The target is an Hpt domain-containing protein from Roseobacteraceae: MVETIKSVRASFLAGLGARLERLDALMDRSEEAPGEVLPRIEEEAHRIRGLAASIDYDDLGRLASDAEDALRSHSAARPGQRLGEDARRHVEDFLDEMDRILTARG

The starting binder is a nanobody, numbered sequentially along its chain: EVQLVESGGGLVQPGGSLRLSCAASGYPKPFRRSGWYRQAPGKGREFVAAIGLYGRTEYADSVKGRFTISRDNSKNTVYLQMNSLRAEDTAVYYCAAYDIPDGLYSYWGQGTQVTVSS

The site is largely helical, formed by target residues between Gly17 and Asp28 and between Glu92 and Arg105. It mixes acids such as Asp24, Asp96 and Asp99 with nonpolar Leu20, Leu95 and Leu102 and basic Arg100 and Arg105. All structures and binding effects here come from computation, not measurement.

What happens if the binder's CDR3 loop takes Pro101→Asn? The substitution is computed to be strongly unfavorable. Proline only grazes target Glu21, but asparagine holds no contact, and binder Tyr98 loses its hydrogen bond and packing with target Asp99. Proline's rigid ring may keep the loop in shape for its neighbors.

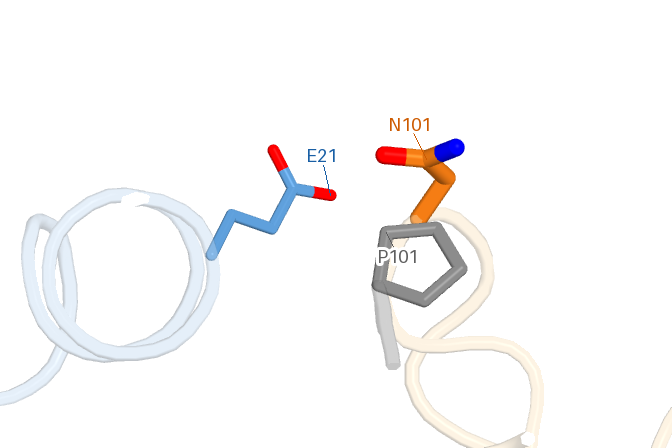
Pro101→Asn beside target Glu21, with the old side chain in gray, the new one in orange and the target in blue. Each close-up shows one of several predicted models, with close polar atoms joined by dashes; the text follows the consensus of the predictions, so the two can differ.

How does Ile100→Lys fare next door? It is computed to be unfavorable. Isoleucine rests against target Leu20 and Glu21, whereas lysine finds no lasting partner, despite the nearby acids. Binder Tyr98 also lets go of target Asp99 and Leu102, suggesting that nonpolar packing here supports more than one residue.

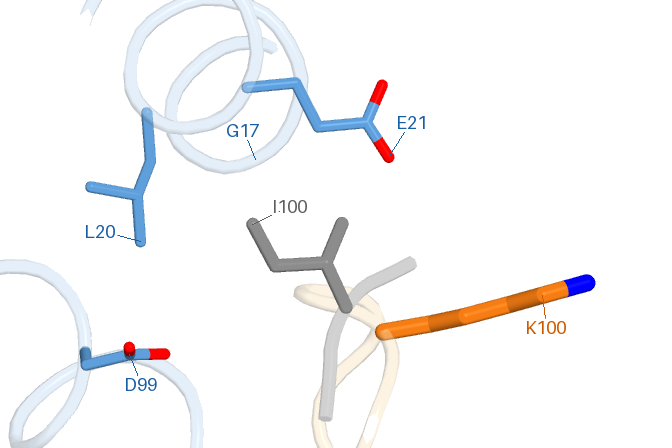
Ile100→Lys with target Gly17, Leu20, Glu21 and Asp99.

What about Tyr105→Ile, further along CDR3? This too is computed to be unfavorable. Tyrosine lies against target Thr103, a contact that isoleucine loses, probably because it lacks the ring's reach and broad face.

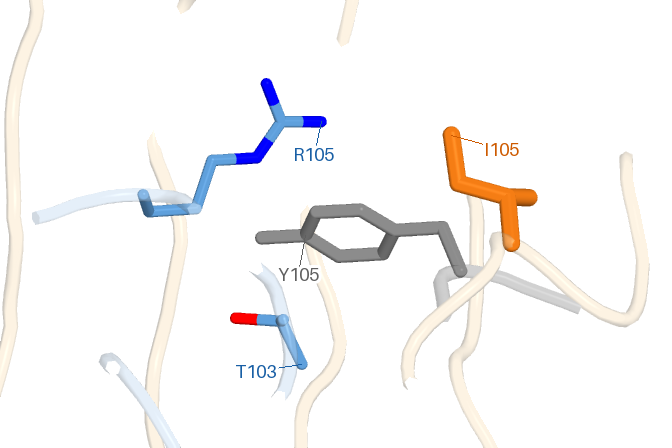
Tyr105→Ile with target Thr103 and Arg105.

What do Tyr54→Phe and Glu58→Arg do together in CDR2? The pair is computed to be strongly unfavorable, and no reliable binding arrangement emerges. Tyr54 normally packs against target Glu92, Leu95 and Asp96, while Glu58 forms a salt bridge with target Arg100. Reversing that charge could cause repulsion, but the trial cannot separate the two changes.

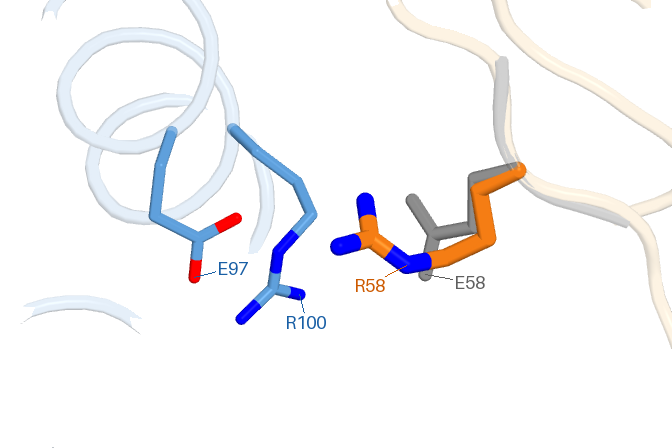
Glu58→Arg, laid onto the earlier design's pose, with target Glu97 and Arg100.

Does pairing Arg33→Gly in CDR1 with Ser106→Asp in CDR3 help or hurt? The combination is computed to be unfavorable. Glycine gives up arginine's packing against target Arg100 and Thr103 and its hydrogen bond to the latter. Binder position 106 has no stable contact either way, so position 33 is the likelier cause, though unproven.

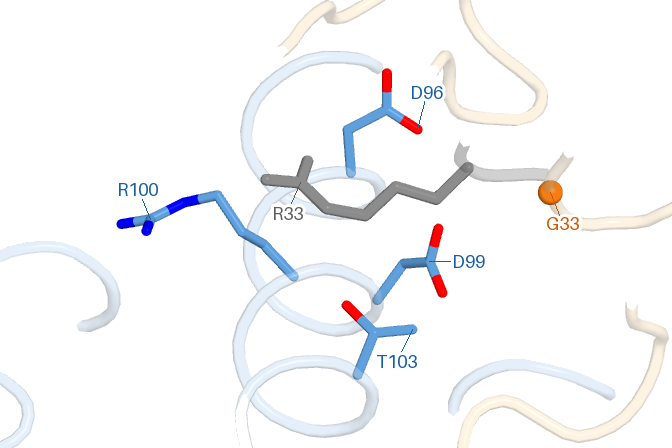
Arg33→Gly with target Asp96, Asp99, Arg100 and Thr103.

What follows from Tyr54→Asp alone? The effect is computed to be strongly unfavorable, and the binder can no longer be placed with confidence. A ring lying against target Glu92, Leu95 and Asp96 becomes a short acid, which plausibly sacrifices packing and repels the two carboxylates.

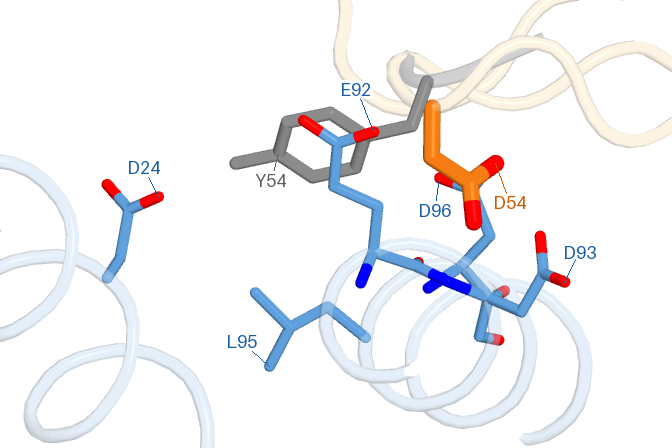
Tyr54→Asp, laid onto the earlier design's pose, with target Asp24, Glu92, Asp93, Leu95 and Asp96.

How does CDR3 respond to a larger ring, Tyr98→Trp? The change is computed to be unfavorable. Tryptophan still packs against target Asp99, Leu102 and Thr103, but the hydrogen bond to Asp99 disappears. Tyrosine's hydroxyl seems to be worth more here than extra aromatic surface.

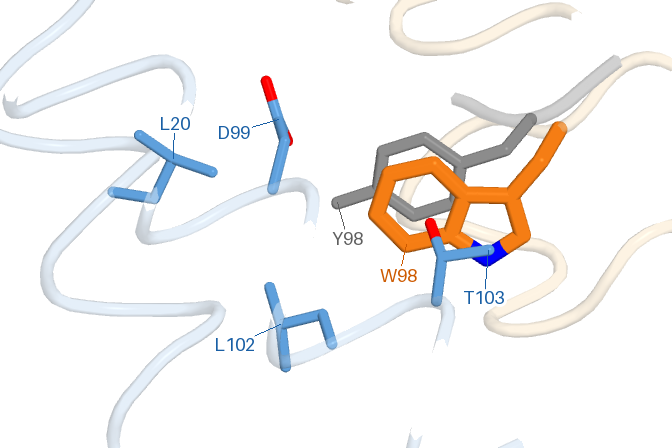
Tyr98→Trp with target Leu20, Asp99, Leu102 and Thr103.

What does the neutral, polar substitution Ile100→Asn bring? It is computed to be unfavorable. Asparagine abandons target Leu20 and Glu21 and merely brushes Leu102, while binder Tyr98 again loses target Asp99 and Leu102. Since lysine behaves similarly, the likely problem is the missing hydrophobic side chain, more than any added charge.

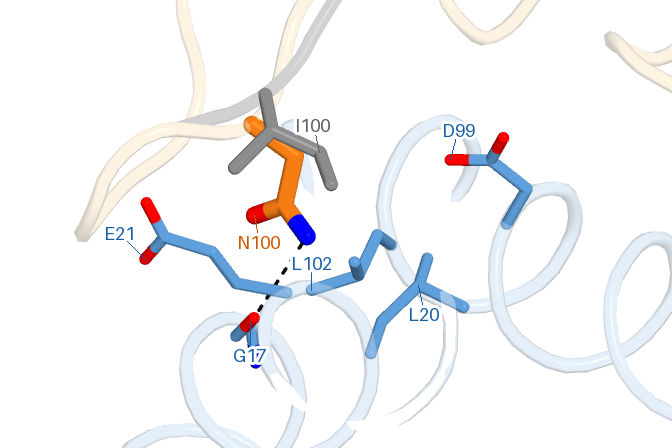
Ile100→Asn with target Gly17, Leu20, Glu21, Asp99 and Leu102.

What if CDR2 exchanges one base for another, Arg56→Lys? The swap is computed to be unfavorable. Lysine keeps the packing and backbone hydrogen bond with target Asp96 and avoids a close approach to positively charged target Arg62, but it loses contact with target Asp93. Arginine's longer, flat-tipped side chain may cover this acidic patch better.

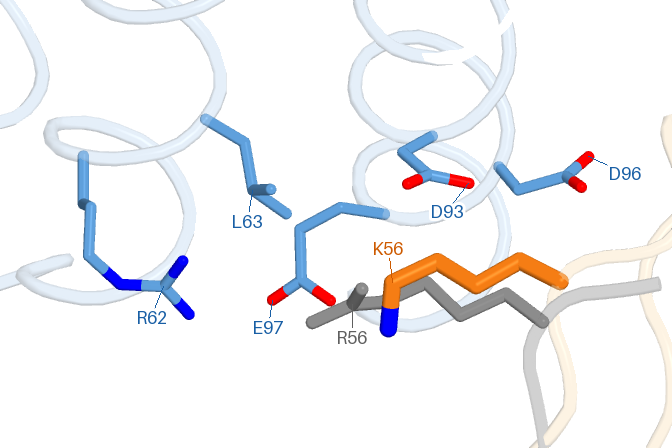
Arg56→Lys with target Arg62, Leu63, Asp93, Asp96 and Glu97.

How do Arg32→Tyr in CDR1 and Arg56→Ile in CDR2 combine? Together they are computed to be strongly unfavorable, leaving no dependable model of the complex. Tyrosine cannot reproduce Arg32's salt bridges with target Asp24 and Asp99, and isoleucine replaces the arginine beside target Asp93 and Asp96. Removing two positive charges from an acidic interface may explain the result, though each one's share is unknown.

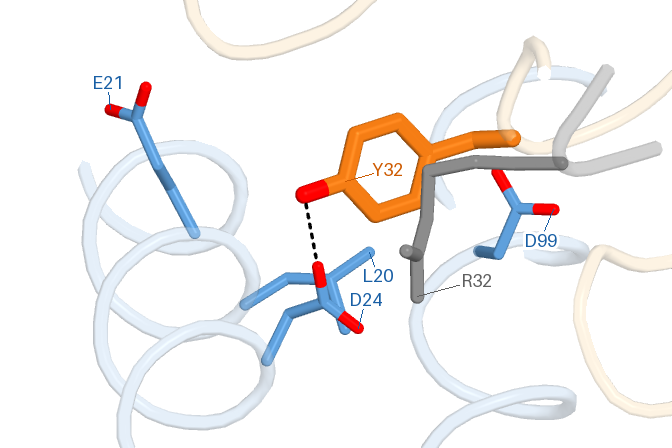
Arg32→Tyr with target Leu20, Glu21, Asp24 and Asp99.

What comes of Leu104→Pro in CDR3? It is computed to be favorable and joins the best design so far. Leucine only skims target Leu102, Arg105 and Gly106, whereas proline settles against Arg105 and may stiffen the loop. Binder Arg56 gains a salt bridge with target Glu97, but that bridge also appears in unfavorable trials, so it is no sufficient explanation.

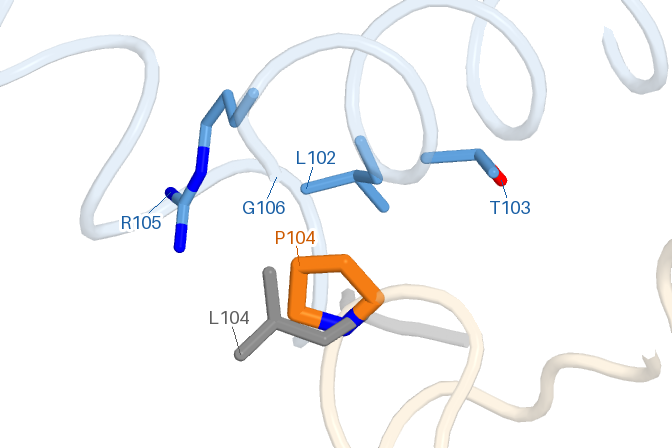
Leu104→Pro with target Leu102, Thr103, Arg105 and Gly106.

With Pro104 carried forward, what does Arg56→Asn do? The substitution is computed to be strongly unfavorable. Asparagine hydrogen-bonds to target Asp93 and Asp96, but the salt bridge with target Glu97 is gone. Taken with the lysine trial, this suggests that both arginine's charge and its shape matter.

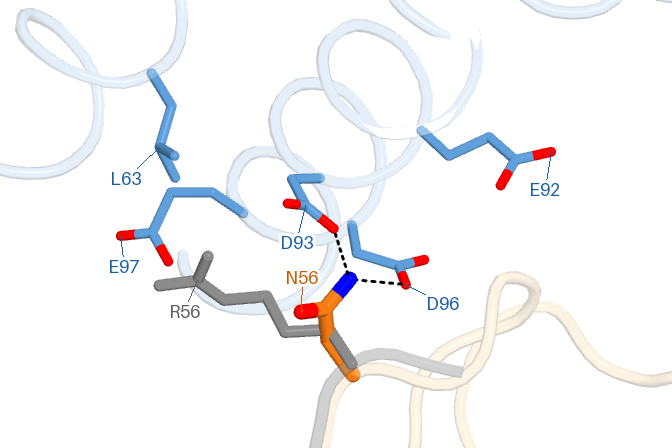
Arg56→Asn with target Leu63, Glu92, Asp93, Asp96 and Glu97.

What about Gly52→Asn together with Glu58→Arg in CDR2? This pairing is computed to be strongly unfavorable, with the binder's placement left uncertain. Gly52 sits just within reach of target Asp96, where a side chain might crowd, and Glu58 lies against target Arg100. Both trials containing Glu58→Arg fare badly, which casts suspicion on it without isolating it.

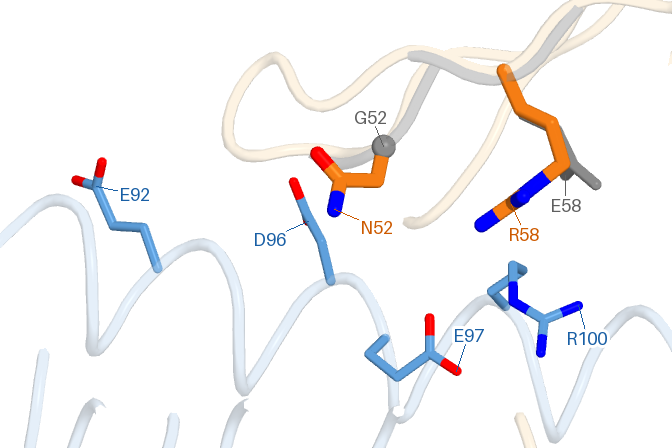
Glu58→Arg and Gly52→Asn, laid onto the earlier design's pose, with target Glu92, Asp96, Glu97 and Arg100.

What happens when CDR1 takes both Arg32→Phe and Arg33→Ser? The pair is computed to be strongly favorable, and both are kept in the best design so far. Phenylalanine forfeits the salt bridges with target Asp24 and Asp99 and has no persistent contact. Serine trades packing against target Arg100 and Thr103 for a hydrogen bond to Asp99. The binder also shifts: its Lys29 now forms a salt bridge with target Asp24, its Leu53 packs against that same acid, and its Ala50 meets target Arg105. The gain may come from this repositioning, and neither substitution can be credited alone.

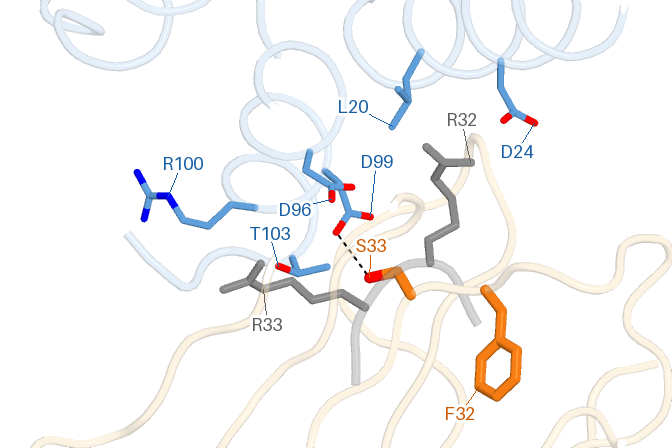
Arg33→Ser and Arg32→Phe with target Leu20, Asp24, Asp96, Asp99, Arg100 and Thr103.

In this new arrangement, how does Leu53→Phe fare in CDR2? It is computed to be strongly unfavorable. Phenylalanine keeps the backbone hydrogen bond to target Asp96 and adds one to Asp99, but target Asp24 loses both this residue's packing and its salt bridge with binder Lys29. The bulkier ring may disturb the shifted fit.

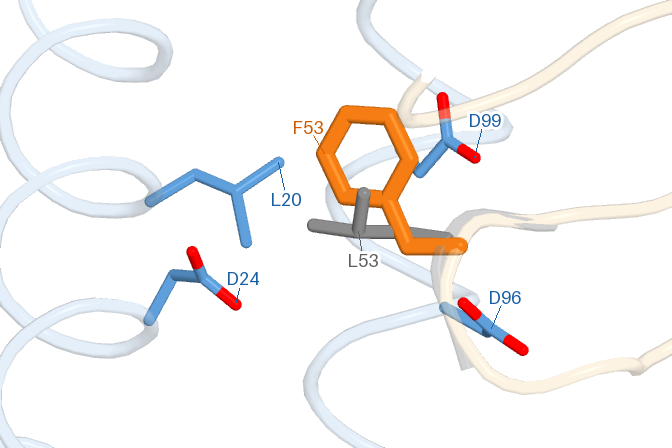
Leu53→Phe with target Leu20, Asp24, Asp96 and Asp99.

What is the joint effect of Pro101→Gly and Tyr105→Leu in CDR3? It is computed to be strongly unfavorable. Proline now packs against target Gly17 and Glu21, while tyrosine lies against target Thr103 and Arg105 and hydrogen-bonds to the latter. Their replacements make only glancing contact, and binder Tyr98 loses target Asp99. Either change could contribute, as earlier substitutions at both positions suggest.

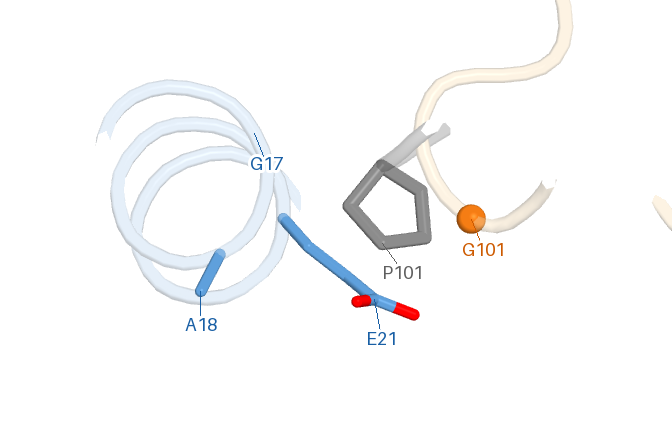
Pro101→Gly with target Gly17, Ala18 and Glu21.

How does the same loop take Pro104→Val? The change is computed to be strongly unfavorable. Proline rests on target Thr103 in the shifted pose, whereas valine finds no steady partner. Binder Pro101 also loses target Gly17, and binder Tyr105 loses target Thr103. Proline outperforms both leucine and valine, pointing to backbone constraint more than hydrophobicity.

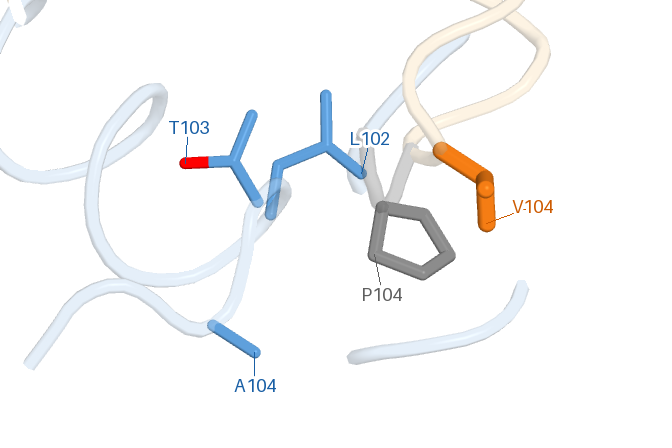
Pro104→Val with target Leu102, Thr103 and Ala104.

The best design overall carries Arg32→Phe, Arg33→Ser and Leu104→Pro, has a confidently modelled interface, and is computed to be far more favorable than the start: EVQLVESGGGLVQPGGSLRLSCAASGYPKPFFSSGWYRQAPGKGREFVAAIGLYGRTEYADSVKGRFTISRDNSKNTVYLQMNSLRAEDTAVYYCAAYDIPDGPYSYWGQGTQVTVSS

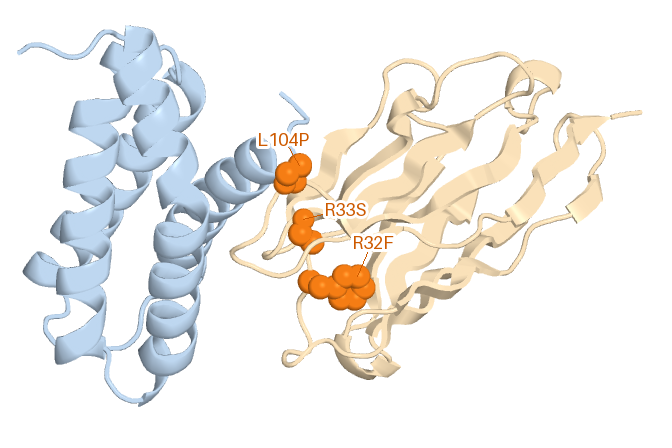
The whole final complex, with the target in pale blue, the binder in pale orange and side chains that differ from the start as orange spheres.

Against this target, the predictions favor a binder that meets the acids with well-placed partners: Lys29 for target Asp24 and Asp28, Arg56 for target Glu97, and the hydroxyls of Ser33 and Tyr98 for target Asp99. More positive charge is not always better, since Phe32 and Ser33 together outperform two arginines. In CDR2, binder residues 53 to 56 make backbone hydrogen bonds to target Asp96, with leucine preferred at 53 and Tyr54 lying against target Met27, Glu92 and Leu95. Binder Glu58 pairs with target Arg105.

In CDR3, the predictions favor nonpolar Ile100, prolines at 101 and 104, and tyrosines at 98 and 105 that both pack and hydrogen-bond. They argue against polar residues at binder position 100, an acid at 54, larger side chains at 53 or 98, replacing Arg56 or either proline and, less certainly, a positive charge at 58.